Changes to an antibody Fv against a HicB-like antitoxin

The target was a HicB-like antitoxin domain-containing protein from Pseudomonadota.

Target sequence: MKYLIAIDPGTDDTAFGVVVPDLPGCFSAGDTVEEAIDNAHEAAKLWLETVIDDGGTVPSASPFSALQIKDDYKGWIWAVINVDLSDYPTKQSAY

Starting Fv, with heavy (H:) and light (L:) chains each numbered sequentially: VH: QVQLVQSGAEVKKPGASVKVSCKAFGYTFTDYLMHWVRQAPGQGLEWVGWIYPDDGYTNYAQKFQGRVTMTRDTSISTAYMELSRLRSDDTAVYYCARNLRWFNAAAIWGQGTMVTVSS VL: DIQMTQSPSSVSASVGDRVTIACRASESISFGLNWYQQRPGKAPQLLIYAASRLHSGVPSRFSGSGSGTDFTLTINSLQPEDFATYYCQQGRGIYITFGGGTKLEIK

Predicted complex (target, then binder):
Amino acid sequence: MKYLIAIDPGTDDTAFGVVVPDLPGCFSAGDTVEEAIDNAHEAAKLWLETVIDDGGTVPSASPFSALQIKDDYKGWIWAVINVDLSDYPTKQSAY
Amino acid sequence: QVQLVQSGAEVKKPGASVKVSCKAFGYTFTDYLMHWVRQAPGQGLEWVGWIYPDDGYTNYAQKFQGRVTMTRDTSISTAYMELSRLRSDDTAVYYCARNLRWFNAAAIWGQGTMVTVSS
Amino acid sequence: DIQMTQSPSSVSASVGDRVTIACRASESISFGLNWYQQRPGKAPQLLIYAASRLHSGVPSRFSGSGSGTDFTLTINSLQPEDFATYYCQQGRGIYITFGGGTKLEIK
């Protein structure tokens, strides 16, 4: 599953903040862009695994055009993460 | 000025439902997660759930799954929490609290709504 | 669910003292830990987010440290208005978990 991530370049220190717009409450950070992306992948994986464990619905990924119109992300860096959940067992499977 | 104003105190009987409102002022209501957190008398903070007002997406603590519903009305910048099948141990102050923009930390809190459940 | 354990449950200290409160997560939360102050009869207030970042308007005598599973809130030169209960909270997962609280009493 591919999701867009938005990265705040951290103008007040060296930390980069990350939002996953299609996964509400999924945030991460890193001291470098690469670390921030790696941390975003782990945060999104945890987010999605928790939803699957609870029997919830995995959100659809939004197209970039729908996300870029938000002024919130002006000057931010966009990237794509790929979260592979194909091997993740569901809670119902574990019974 | 950023603030959250909650509805007034409620007294309910066991088995009833309660719906608490939280009106947002001074910021773009749809940009921030809204948490609901409760505190029983003399006890600690207990997270009930959050709603993303932009699309209405919700997540509830497992303890409240099936009894809580969080909604919002974006036209009046208001979030709601409804708790059903009330019991005496639901007696608590219920807070709405707005997240930070980019961190899962509740930065702005409402004044709290006391909900008392007694026969 | 990620469980948060605070210690101590209460502490008595004098004005001017240095106080340290600990918070431990049941699994790594990286820097996703926040601290709150709650004065009697009031709503909680955010003190520190992302383990060590002071929220706007918070006095510099408050500091946070730690990462992973072990975190600390430190109050340098305790003031009378710091008499409150302090909560840690993890914000890494989609579920939010608070610690049990630490009541700070001024002797």
């Amino acid at each position: 599953m591919k999701y867009l991530i938005a990265i705040d370049p951290g103008t007040d220190d060296t930390a980069f903040g990350v939002v996953v717009p299609d996964l509400p409450g999924c945030f991460s950070a890193g001291d470098t862009v690469e670390e921030a992306i790696d941390n975003a992948h782990e945060a999104a994986k945890l987010w999605l695994e928790t939803v699957i464990d609870d029997g919830g619905t995995v959100p659809s990924a939004s197209p970039f055009s729908a996300l870029q119109i938000k002024d919130d992300y002006k000057g931010w860096i966009w990237a794509v993460i790929n979260v592979d959940l194909s091997d993740y067992p569901t809670k119902q499977s574990a019974y | 000025q950023v603030q959250l104003v909650q509805s007034g105190a409620e007294v309910k009987k066991p088995g009833a439902s309660v719906k608490v409102s939280c009106k947002a002022f001074g910021y773009t209501f749809t940009d921030y997660l809204m948490h609901w957190v409760r505190q029983a008398p003399g006890q600690g903070l207990e997270w009930v759930g959050w709603i993303y007002p932009d699309d209405g997406y919700t997540n509830y603590a497992q303890k409240f799954q099936g009894r809580v519903t969080m909604t919002r009305d974006t036209s009046i910048s208001t979030a709601y929490m409804e708790l059903s099948r009330l019991r005496s141990d639901d007696t608590a102050v219920y807070y709405c609290a707005r997240n930070l923009r980019w961190f899962n930390a509740a930065a702005i809190w409402g004044q709290g709504t006391m909900v008392t459940v007694s026969s | 669910d990620i469980q948060m354990t605070q210690s101590p449950s209460s502490v008595s200290a004098s004005v001017g003292d240095r106080v340290t409160i600990a918070c431990r997560a049941s699994e790594s939360i990286s820097f996703g830990l926040n601290w709150y102050q709650q004065r009697p009869g009031k709503a909680p207030q955010l003190l520190i987010y992302a383990a060590s970042r002071l929220h706007s308007g918070v006095p510099s005598r408050f500091s946070g440290s730690g990462s992973g599973t072990d975190f600390t809130l430190t109050i340098n030169s305790l003031q009378p208005e710091d008499f409150a209960t302090y909560y840690c909270q993890q914000g890494r997962g989609i579920y939010i978990t608070f610690g049990g609280g630490t009541k700070l009493e001024i002797k």

Every structure and outcome here was predicted by computation, and none was measured.

Trial 1. We began with H:R101K in CDR-H3, made on the starting design, our first parent. The arginine had formed a salt bridge with the target's D72 (target residues carry no prefix). The predicted consequence for complex formation was a loss. The variant could not be placed reliably, which suggested that positive charge alone did not replace arginine.

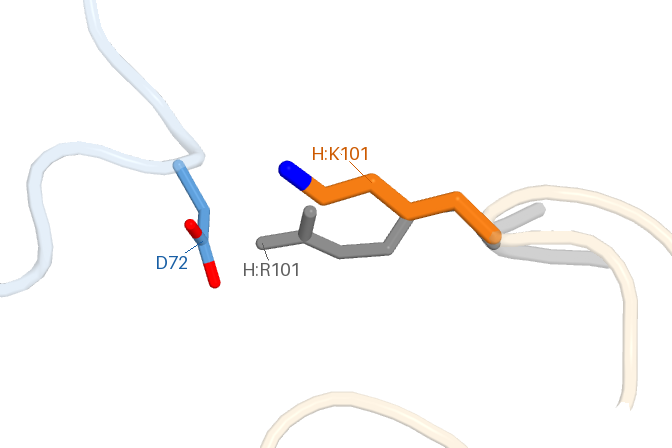
H:R101K laid onto the parent's pose, with the old side chain gray, the new one orange and target D72 blue. Here and below, any dashes link polar atoms that lie close in one sampled model; the description keeps to bonds found in a majority of the models.

Trial 2. H:F103Y added a hydroxyl to a CDR-H3 ring that had only grazed F27. Judged against the parent, the predicted hold was neither firmer nor looser. The tyrosine hydrogen-bonded to D8, perhaps gaining only enough to offset the bonds to water it displaced.

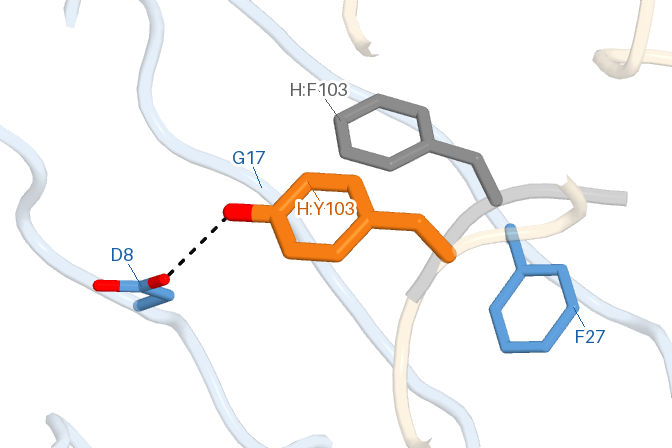
H:F103Y with target D8, G17 and F27.

Trial 3. In CDR-L3, L:I94K replaced an isoleucine resting against the helical residues W47 and T50. Predicted affinity was maintained. Lysine kept both contacts and reached V51, probably using its hydrocarbon stem. Elsewhere, L:R92 met L46, while H:Y52 lost its packing against P24, as did H:R101 against D72.

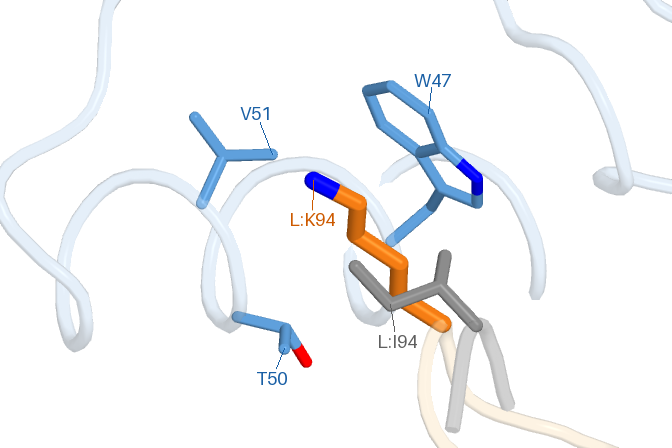
L:I94K with target W47, T50 and V51.

Trial 4. H:R101Y put an aromatic ring in place of the arginine paired with D72. For complex formation, the prediction was a loss. No dependable pose emerged; presumably a neutral ring was a poor substitute beside a carboxylate.

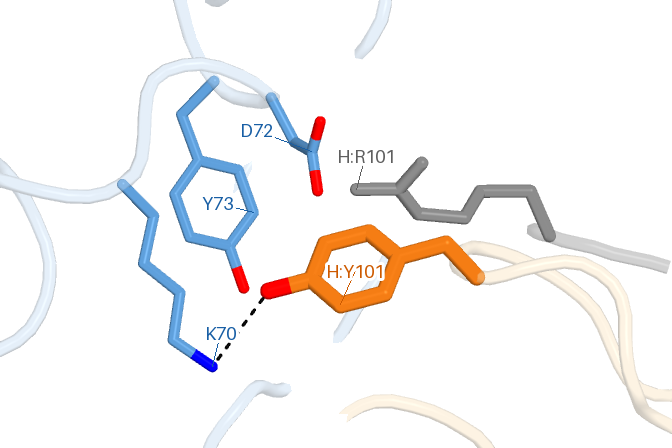
H:R101Y with target K70, D72 and Y73.

Trial 5. L:I94E introduced an acid where isoleucine had touched W47 and T50. The modelled hold was looser than the parent's, and the binding geometry was uncertain. Since lysine had been tolerated, the likely trouble was glutamate's negative charge or shorter hydrocarbon stem.

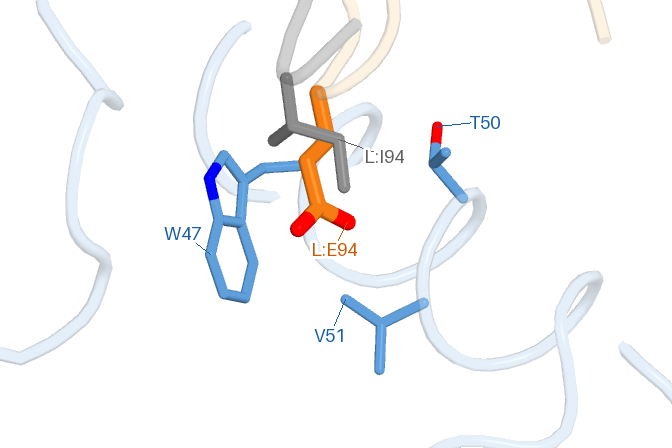
L:I94E with target W47, T50 and V51.

Trial 6. H:D54L exchanged a CDR-H2 aspartate, which had no consistent target contact, for a hydrophobic residue. Computed affinity stayed about level. Leucine found no lasting partner either. H:D31 no longer sat near the like-charged D72, but that brought no evident benefit.

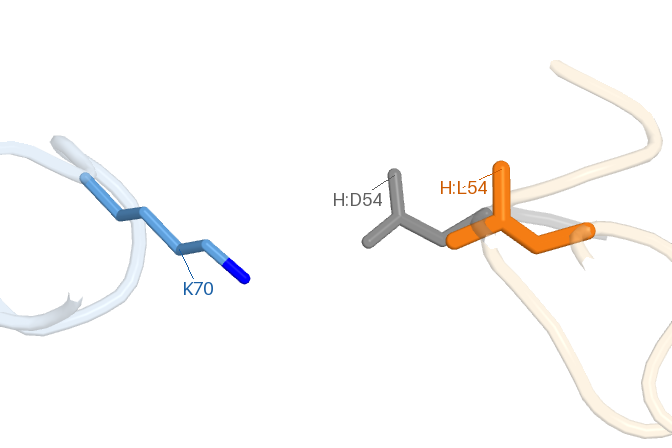
H:D54L with target K70.

Trial 7. H:R101A cut the side chain that had bridged to D72 down to a methyl group. The predicted effect on binding was a loss, with no trustworthy pose. Lysine, tyrosine and alanine had all fallen short, pointing to arginine's particular combination of reach, charge and a flat, hydrogen-bonding tip.

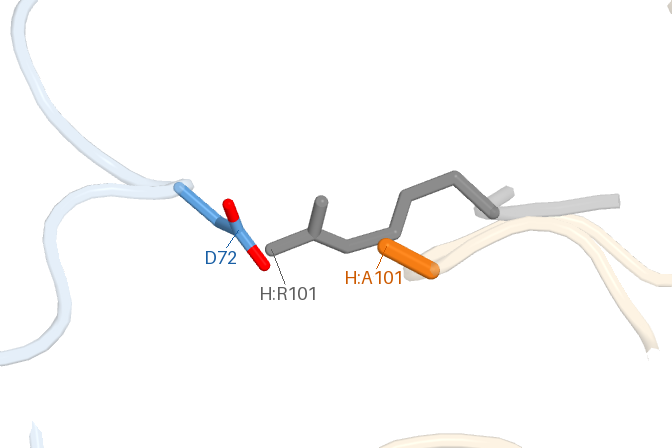
H:R101A with target D72.

Trial 8. H:Y57M replaced the CDR-H2 tyrosine that had leaned on W47. Against the parent, the expected grip was looser. The new contacts could not be established, but a flexible methionine plausibly matched tryptophan less well than a rigid ring had.

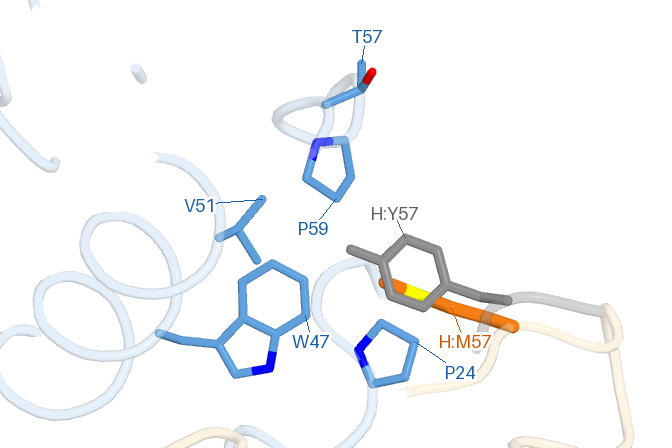
H:Y57M with target P24, W47, V51, T57 and P59.

Trial 9. H:N104F enlarged a CDR-H3 asparagine that had sat against F27. Predicted affinity decreased sharply. Without a reliable pose, the cause remained an inference: the ring may have been too bulky, or the loop may have needed the amide's hydrogen bonds.

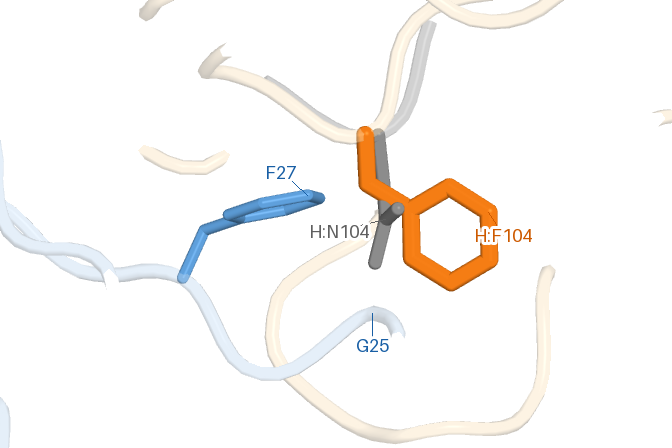
H:N104F with target G25 and F27.

Trial 10. H:Y52D swapped the CDR-H2 ring lying against P24 for a short acid. The computed consequence for the complex was a loss, and its arrangement was unresolved. Aromatic faces often pair well with proline, and aspartate probably offered no comparable surface.

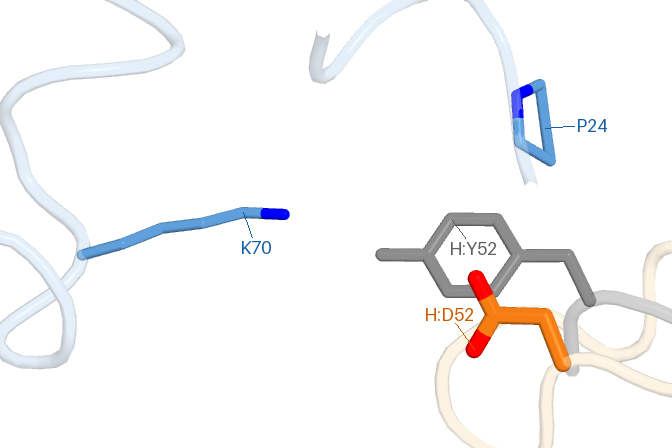
H:Y52D with target P24 and K70.

Trial 11. H:W102V shrank the CDR-H3 tryptophan nestled among V19, D72, Y73 and W76. The variant's predicted hold was looser than the parent's. It settled into no convincing pose, and valine was probably too small to span that patch.

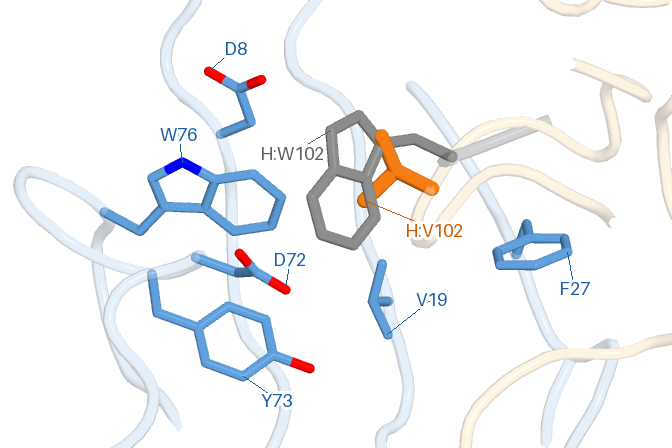
H:W102V with target D8, V19, F27, D72, Y73 and W76.

Trial 12. L:Y95I removed a CDR-L3 tyrosine that had touched T50 and hydrogen-bonded to the target's D54. Modelled affinity was maintained. Yet isoleucine made no steady contact, H:W50 left P24, and H:R101 lost both its packing and its salt bridge with D72. The contacts did not explain this tolerance, and they cautioned against crediting arginine's value to that bridge alone.

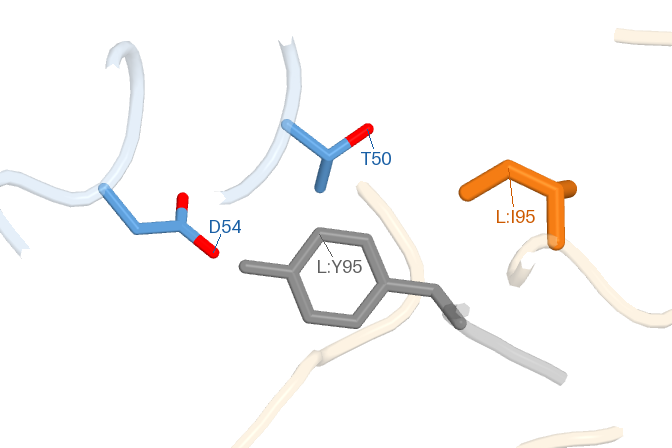
L:Y95I with target T50 and D54.

Trial 13. H:D54E lengthened the CDR-H2 acid that had lacked a regular partner. It made no appreciable difference to predicted complex formation. The pose shifted: H:L33 met F27, H:W50 met G25, and H:W102 traded Y73 for D8. The glutamate lay near D72, where repulsion may have offset any gains.

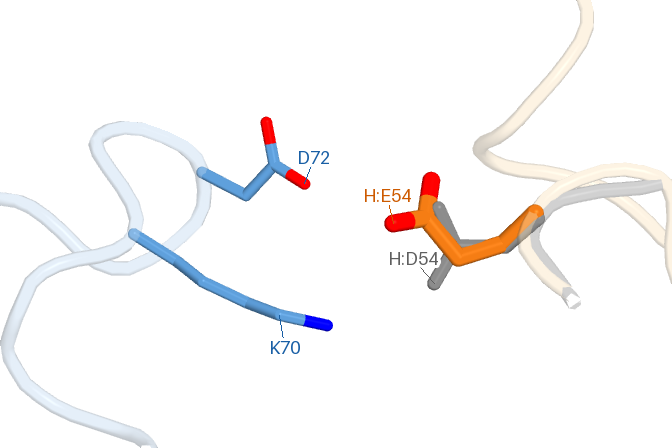
H:D54E with target K70 and D72, the parent laid onto the new pose.

Trial 14. With the starting design still the parent, H:D31S replaced a CDR-H1 aspartate that had lain close to D72. The predicted hold was far firmer, and this variant became the parent. Serine hydrogen-bonded to D72, probably turning a repulsion into an attraction. The pose also moved, bringing H:L33 against G25 and F27, and H:W50 against G25. Meanwhile, H:R101 stopped packing against D72, and H:W102 left V19 and Y73. Separating the two acids had not sufficed in trial 6, so the new bond or the repositioning likely mattered too.

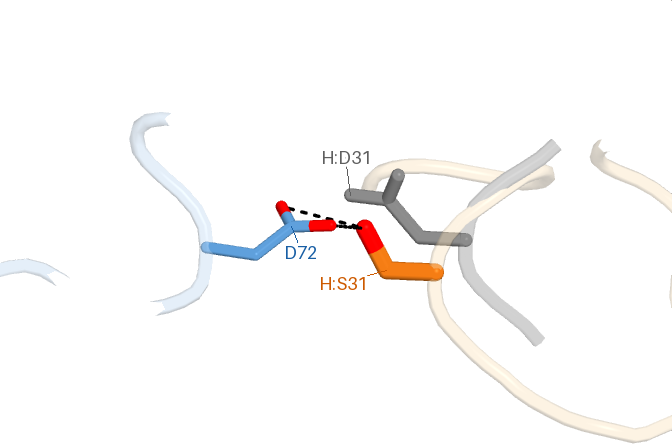
H:D31S with target D72.

Trial 15. On the parent carrying H:D31S, L:I94L moved the branch point of the side chain touching W47 and T50. Predicted affinity increased, and the change was kept. Leucine touched the same residues, while H:L33 lost contact with G25. Its shape may have suited the helix better, though the contacts alone did not explain the gain.

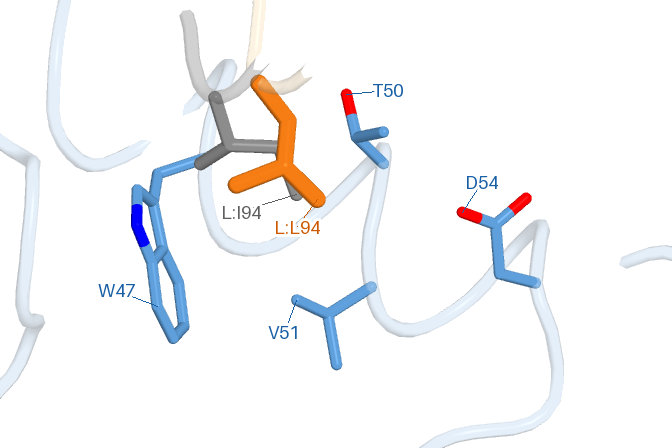
L:I94L with target W47, T50, V51 and D54.

The best design overall carried H:D31S/L:I94L and was predicted to bind far better than the start, with moderate confidence in its interface.

Final sequence: VH: QVQLVQSGAEVKKPGASVKVSCKAFGYTFTSYLMHWVRQAPGQGLEWVGWIYPDDGYTNYAQKFQGRVTMTRDTSISTAYMELSRLRSDDTAVYYCARNLRWFNAAAIWGQGTMVTVSS VL: DIQMTQSPSSVSASVGDRVTIACRASESISFGLNWYQQRPGKAPQLLIYAASRLHSGVPSRFSGSGSGTDFTLTINSLQPEDFATYYCQQGRGLYITFGGGTKLEIK

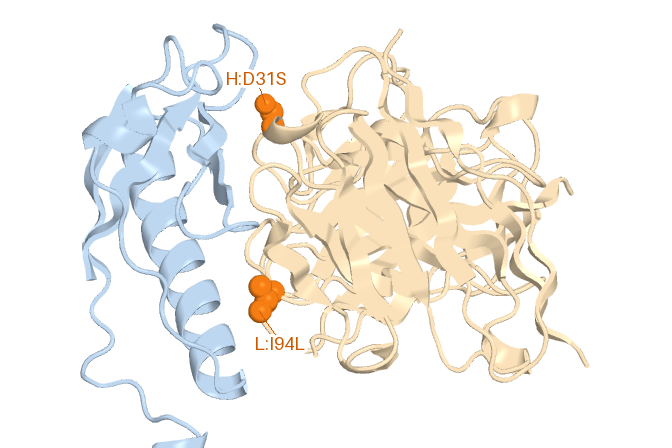
The final complex, with the target pale blue, the binder pale orange and the H:D31S/L:I94L side chains as orange spheres.

So what did this target want from a binder? The predictions favored a small, neutral hydrogen-bonding residue at H:31, facing D72, and leucine at L:94, against W47 and T50. They also favored keeping aromatic rings at H:52, on P24, and H:57, on P24 and W47.

In CDR-H3, they preferred arginine at H:101, a large ring at H:102 and a compact amide at H:104, although those positions were tested before the pose shifted. In the final model, H:R101 lay against W76, H:W102 touched G17 and A29 and hydrogen-bonded to D8, and H:N104 rested on F27 while bonding to the G25 backbone. Salt bridges also joined H:D54 to K70 and L:R53 to the target's D31, but their contributions went untested.

The changes tried at H:54, H:103 and L:95 made little predicted difference. What the predictions advised against was an acid at H:31, H:52 or L:94, a bulky ring at H:104, and giving up H:R101 or the aromatic surfaces of H:Y57 and H:W102.